Client: The target is a DUF1285 domain-containing protein from Halomonadaceae, possibly just one domain of it: MIATDGSWWHEGQRMTRQRLVQLLSTVLWRGNDGDYFLVTPVEKWRIQVEDLPFLIIDATHCDTHWEVTTNMADRFCLEADHRVRLSKTPNGDWLPEVPVRFGLAARFHRNVFYRLVAQAEQREEGGWMELGITSDGLWHPLGRVEKNTL

The starting design is a 72-residue minibinder: SEEIIEELAEMVKELIEILQEMDDEDDSELEIILRFLKSFAKFLEKYRSDDSEARELIKLVIEALEKYFKSQ

Where do they meet?

Consultant: The target offers hydrophobic L20, L23, L24 and V27 in a helical region, bordered by R19 and a loop stretch from H10 to R17. Beside them lie strand residues, including T40, E43 and W45, and the P41–V42 turn. Binder helix 1 runs past R19 and L23, while helix 2 reaches from the loop to the turn. All structures and outcomes here are computed, so every statement about binding is a prediction and none is a measurement. Each variant is compared with the parent, the best design so far.

Client: What does I18Q+I32T+S39E do?

Consultant: Binder I18 rests against target R19 and L20, I32 against H10, M15 and L24, and S39 hydrogen-bonds to T40 and E43. Predicted binding is much weaker, with no reliable placement of the binder. Making hydrophobic contacts polar and putting an acid beside target E43 could both hurt, but their effects can't be separated.

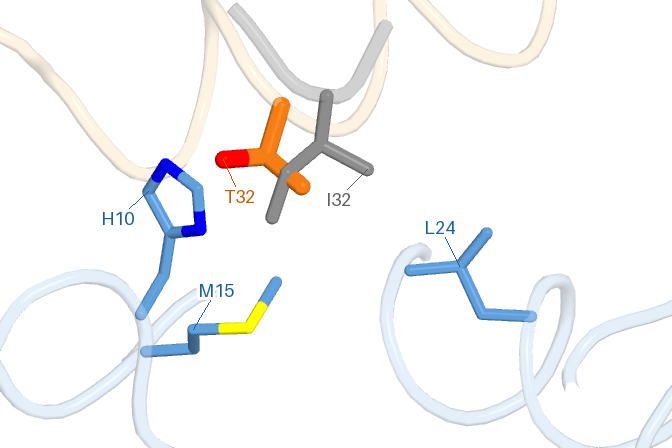
I32T near target H10, M15 and L24, with the old side chain gray, the new one orange and target residues blue. The close-ups each come from a single predicted structure, whose polar contacts are dashed; the discussion ignores those that don't recur across predictions.

Client: And I33L?

Consultant: Binder I33 leans on target L20. Computed binding is essentially unchanged, so the parent stays. Leucine only grazes L20, and binder E29 loses its salt bridge to target R17, apparently at little cost.

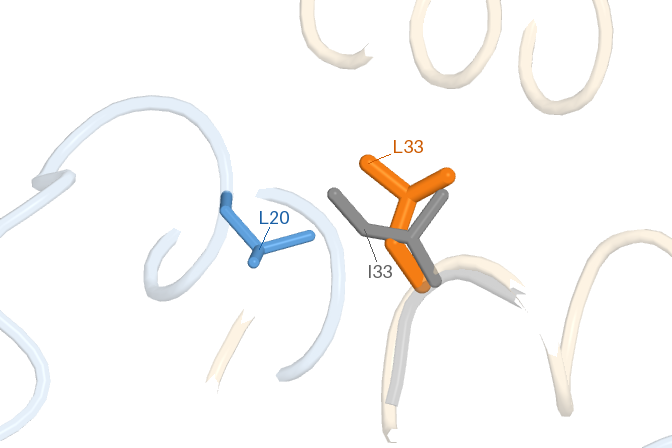
I33L beside target L20.

Client: How about M11Q+S28T+I33L+R35L?

Consultant: Binder M11 covers target L23 and V27, S28 meets H10 and hydrogen-bonds to Q13, I33 touches L20, and R35 lies on W45. This variant comes out far behind in the prediction, without a dependable pose. I33L is tolerated alone, so suspicion falls on the others, perhaps the polar glutamine facing hydrophobic residues.

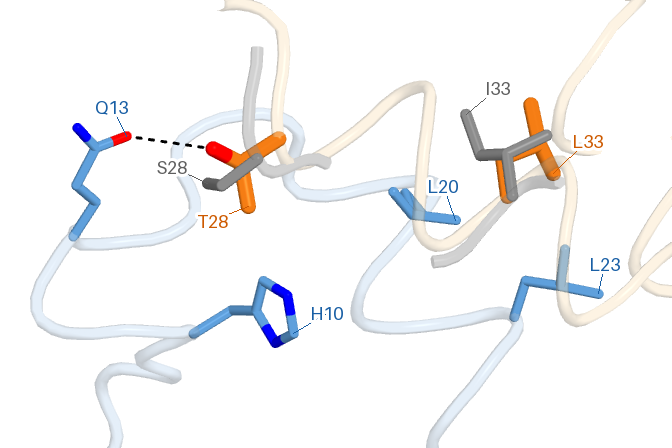
S28T and I33L with target H10, Q13, L20 and L23.

Client: What happens with E29K?

Consultant: Binder E29 nestles among target M15, R17 and L20, hydrogen-bonds to the T16 and R17 backbone, and forms a salt bridge with R17. Computed binding drops sharply, and no convincing complex emerges. Lysine can't accept those hydrogen bonds and is probably repelled by the arginine.

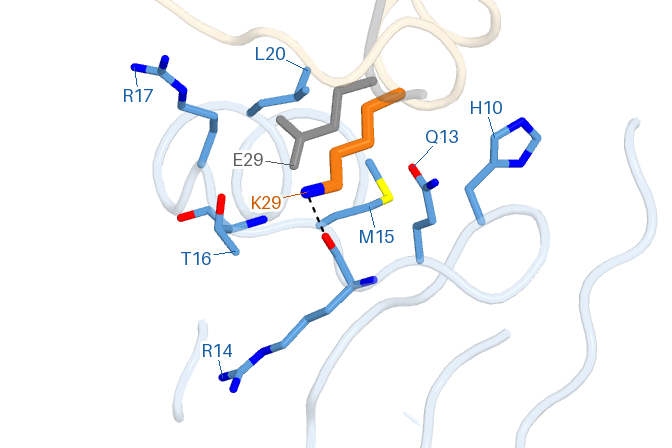
E29K by target M15, T16, R17 and L20.

Client: And E14A+E29S+E31D?

Consultant: Binder E14 pairs with target R19 and touches L23, E29 holds the T16–R17 loop, and E31 hydrogen-bonds to H10 near the like-charged E11. Predicted binding stays about level, and the parent stands. Alanine still touches L23, serine merely brushes the loop, and aspartate behaves like E31. The salt bridges from 14 and 29 seem dispensable, at least in this combination.

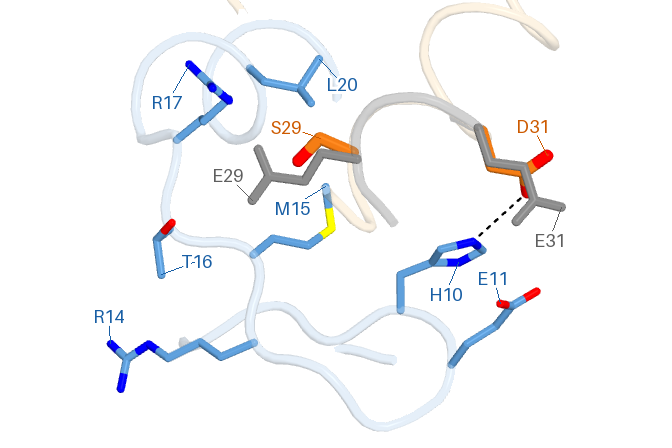
E29S and E31D near target H10, E11, M15 and R17.

Client: What about E29W?

Consultant: This replaces the same loop-binding glutamate. The variant is predicted to bind far more weakly. Tryptophan spreads over target Q13, R14, M15 and L20 without the backbone hydrogen bonds, and distant contacts with E43 and V42 are lost. Since serine appears tolerated, bulk is a likelier problem than the missing charge.

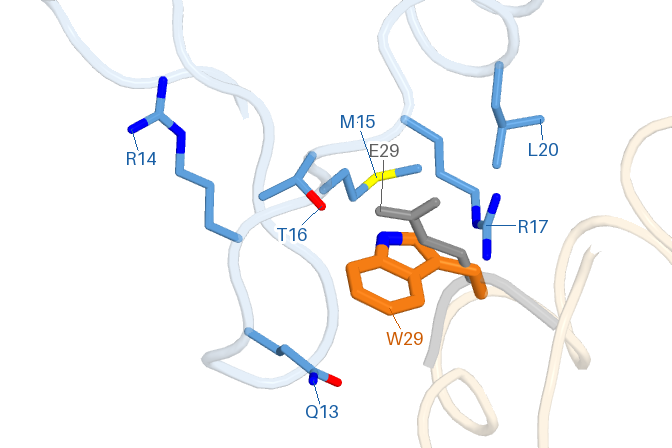
E29W with target Q13, R14, M15 and L20.

Client: How does E14Y+M22A+E29K+E31M fare?

Consultant: Binder E14 pairs with target R19, M22 and E29 contact R17, and E31 bonds to H10. Predicted binding is much weaker, and the binder's position is uncertain. E29K does that by itself, so we learn little about the other edits.

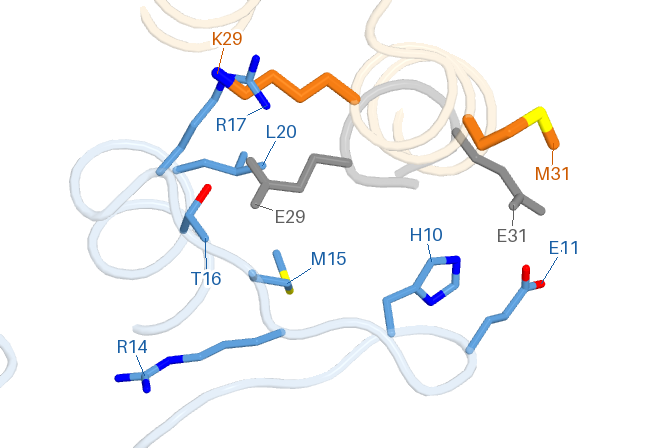
E29K and E31M laid onto the parent's pose, near target H10, E11 and R17.

Client: What does R35H do?

Consultant: Binder R35, on helix 2, lies against target W45. Computed binding goes up, making this the new parent. Histidine keeps W45 and hydrogen-bonds to E43; its compact ring plausibly fits there better than a long, flexible arginine. Helix 1 also gains contact with target P41 and T40, although some contacts with H10, L23 and L24 fade.

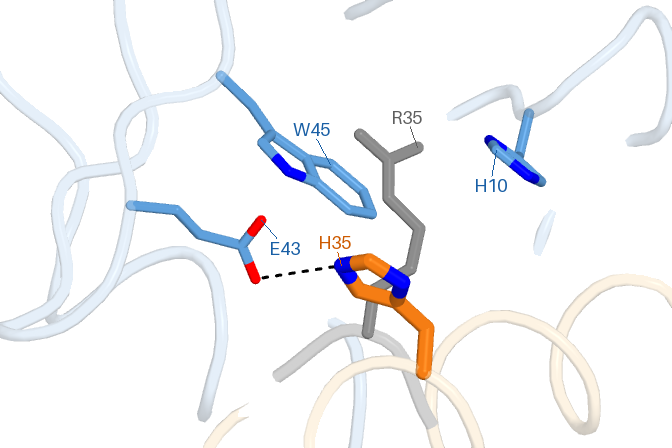
R35H with target H10, E43 and W45.

Client: And S28Y+H35F+F36Y+F40N?

Consultant: Binder S28 and H35 hydrogen-bond to target Q13 and E43 respectively, F36 touches E43 and W45, and F40 covers T40 and V42. The variant falls far behind in the prediction. Y28 reaches target R14 and M15, and Y36 meets L24 and V27, but F35 can't hydrogen-bond to E43, and N40 only skims P41. Helix 1 loses contacts at P41 and T40. The lost bond and lost ring at 40 are plausible causes, though neither is isolated.

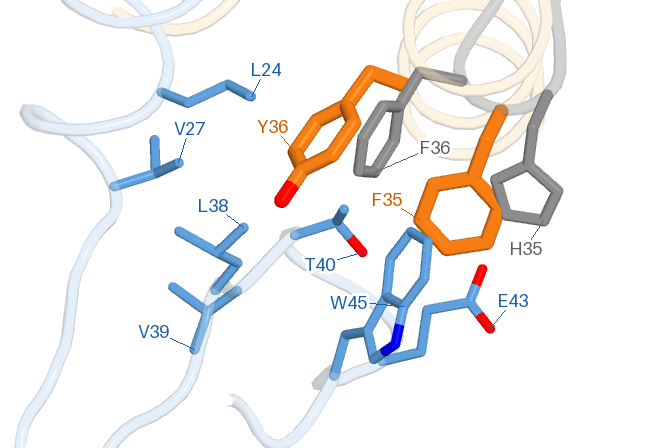
F36Y and H35F among target L24, V27, T40, E43 and W45.

Client: What about E7Q+L8E+E14D?

Consultant: On binder helix 1, E7 and L8 touch target P41, while E14 pairs with R19. Predicted binding is weaker. D14 keeps the salt bridge and E8 still meets P41, but Q7 and binder I4 lose it. A charge replacing leucine may suit that nonpolar turn poorly.

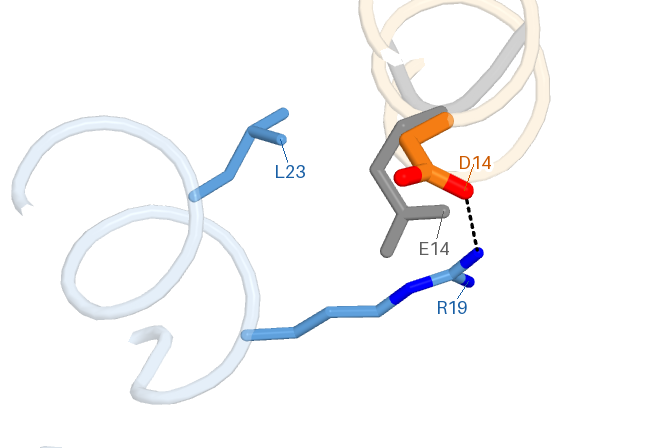
E14D beside target R19 and L23.

Client: How about E25M+S28A+E29D+I32V?

Consultant: Binder E25 is in a loop with no lasting target contact. S28 bonds to target Q13, E29 to the T16–R17 backbone, and I32 touches H10 and M15. This variant is predicted to bind more tightly and becomes the parent. D29 keeps the backbone bonds, V32 adds target L20, A28 still touches Q13, and M25 stays free. Smaller side chains may let helix 2 settle closer, but no single edit can take the credit.

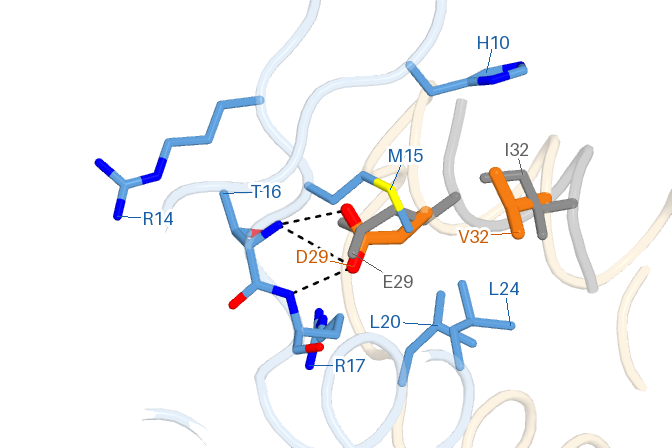
E29D and I32V with target H10, M15, T16, R17 and L20.

Client: And M11L+M22G+L44M?

Consultant: Binder M11 now touches target V27 and T40, M22 rests against R17, and L44 has no regular contact. Predicted binding is stronger, so these edits carry forward too. L11 bridges target L23 and T40, G22 hardly reaches R17, and M44 remains off the interface. Leucine's fit is an appealing explanation, though changes to the binder's own loop or fold could also contribute.

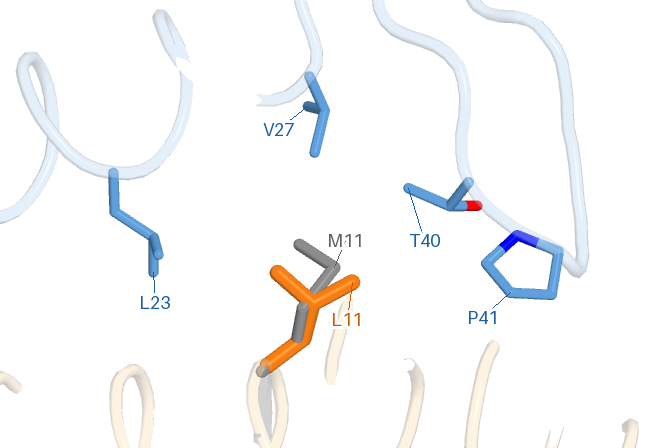
M11L near target L23, V27, T40 and P41.

Client: What happens with L15V+E17W+D27Y+I33L?

Consultant: Binder L15 touches target L23, E17 pairs with R19, D27 brushes Q13, and I33 meets L20. Computed binding goes down steeply. V15 and W17 lose their contacts, while Y27 and L33 keep theirs. The binder shifts, and helix 1 leaves target P41. Losing its holds on L23 and R19 may be what dislodges it.

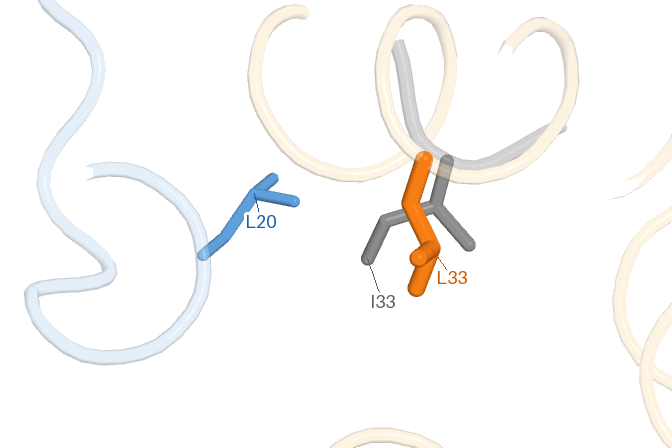
I33L next to target L20.

Client: And D23G+D26V+F43Y?

Consultant: In the binder's loop, D23 grazes target R17 and D26 hydrogen-bonds to T16; F43, on helix 2, touches V42. The variant comes out behind in the prediction. Valine meets target Q13 and T16 but loses the hydrogen bond, and Y43 keeps V42. New bonds to R17 appear, yet binder L11 loses L23 and V32 loses L20, perhaps a poor trade.

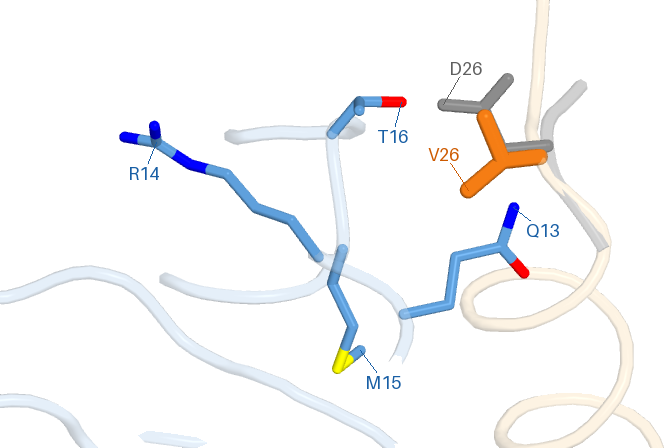
D26V near target Q13 and T16.

Client: What does E31Q do?

Consultant: Binder E31 sits close to target E11, acid beside acid. Predicted binding is weaker. Glutamine only brushes H10, and binder L11 loses target L23. Removing a like charge ought to help, so the local contacts don't explain this.

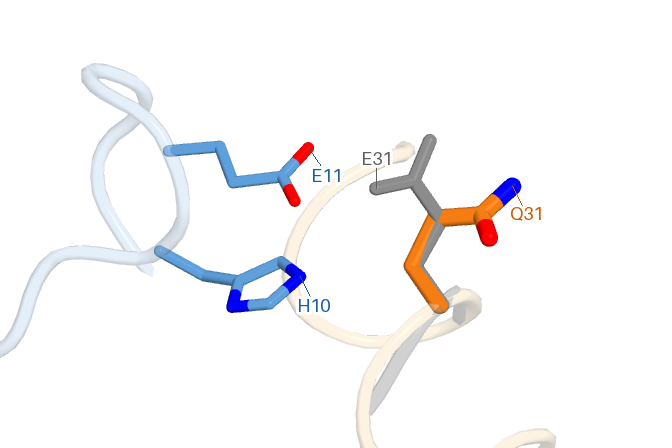
E31Q with target H10 and E11.

Client: How about E31Q+S39R+L60R?

Consultant: Besides that acid near target E11, these replace binder S39, which hydrogen-bonds to E43, and L60, on helix 3 away from the interface. Computed binding goes down. R39 forms a salt bridge with target E43, R60 makes no contact, and binder L11 again loses L23. The new bridge doesn't rescue a variant carrying E31Q.

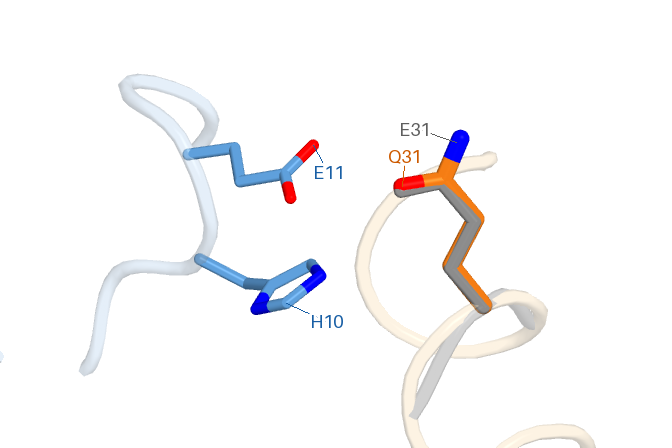
E31Q beside target H10 and E11.

Client: And S52P?

Consultant: Binder S52, on helix 3, has no lasting contact with the target. The prediction is about even, so the parent stays. Proline makes no contact either, and the fold seems to accommodate it.

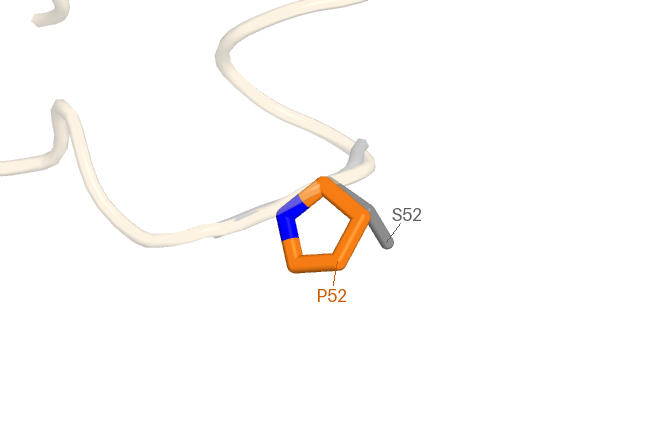
S52P, with no target residue close enough to draw.

Client: What about F40M?

Consultant: Binder F40 covers target T40 and V42. This variant is predicted to bind more weakly. Methionine keeps T40 but misses V42, and contacts with P41, L23 and L20 slip elsewhere. The broad, rigid ring probably helps seat both helices, consistent with the earlier variant containing F40N.

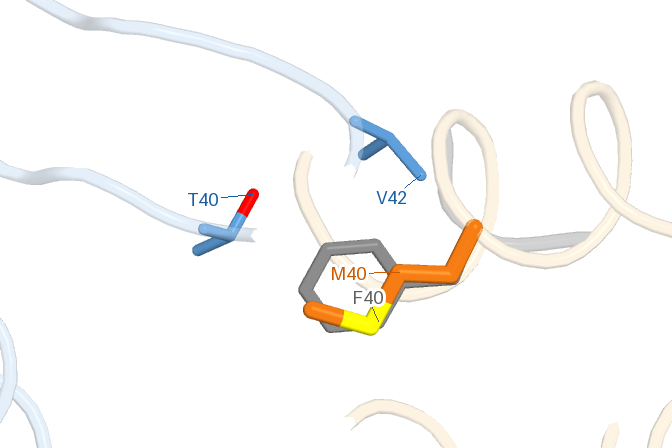
F40M with target T40 and V42.

Client: Which design is best overall?

Consultant: The one carrying M11L+M22G+E25M+S28A+E29D+I32V+R35H+L44M. Its predicted binding is far stronger than the starting design's, and its modelled interface is confident. Its sequence is: SEEIIEELAELVKELIEILQEGDDMDDADLEVILHFLKSFAKFMEKYRSDDSEARELIKLVIEALEKYFKSQ

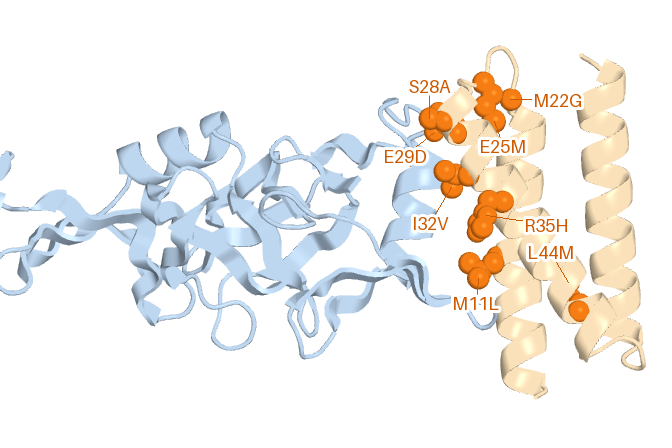
The final complex, with the target pale blue, the binder pale orange and side chains that differ from the start as orange spheres.

Client: So what does this target want from a binder?

Consultant: The predictions favor hydrophobic cover for target L20, L23 and L24, supplied by binder L11, L15, I18, V32, I33 and F36. They also favor enclosing the target's T40–V42 stretch, with binder I4, E7 and L8 on one helix and F40 and F43 on the other. Single edits support phenylalanine at binder 40, and histidine at 35 to meet target E43 and W45.

At the target's T16–R17 loop, they favor modest side chains that accept hydrogen bonds, as binder D29 and D26 do. Binder acids at 14, 17 and 21 face target R19, though the one at 14 appears replaceable.

The predictions disfavor lysine or tryptophan at binder 29, methionine at 40, and glutamine at 31, despite the neighboring target acid. Less certainly, because those edits come in groups, they argue against making the hydrophobic contacts polar or loosening helix 1 from target P41.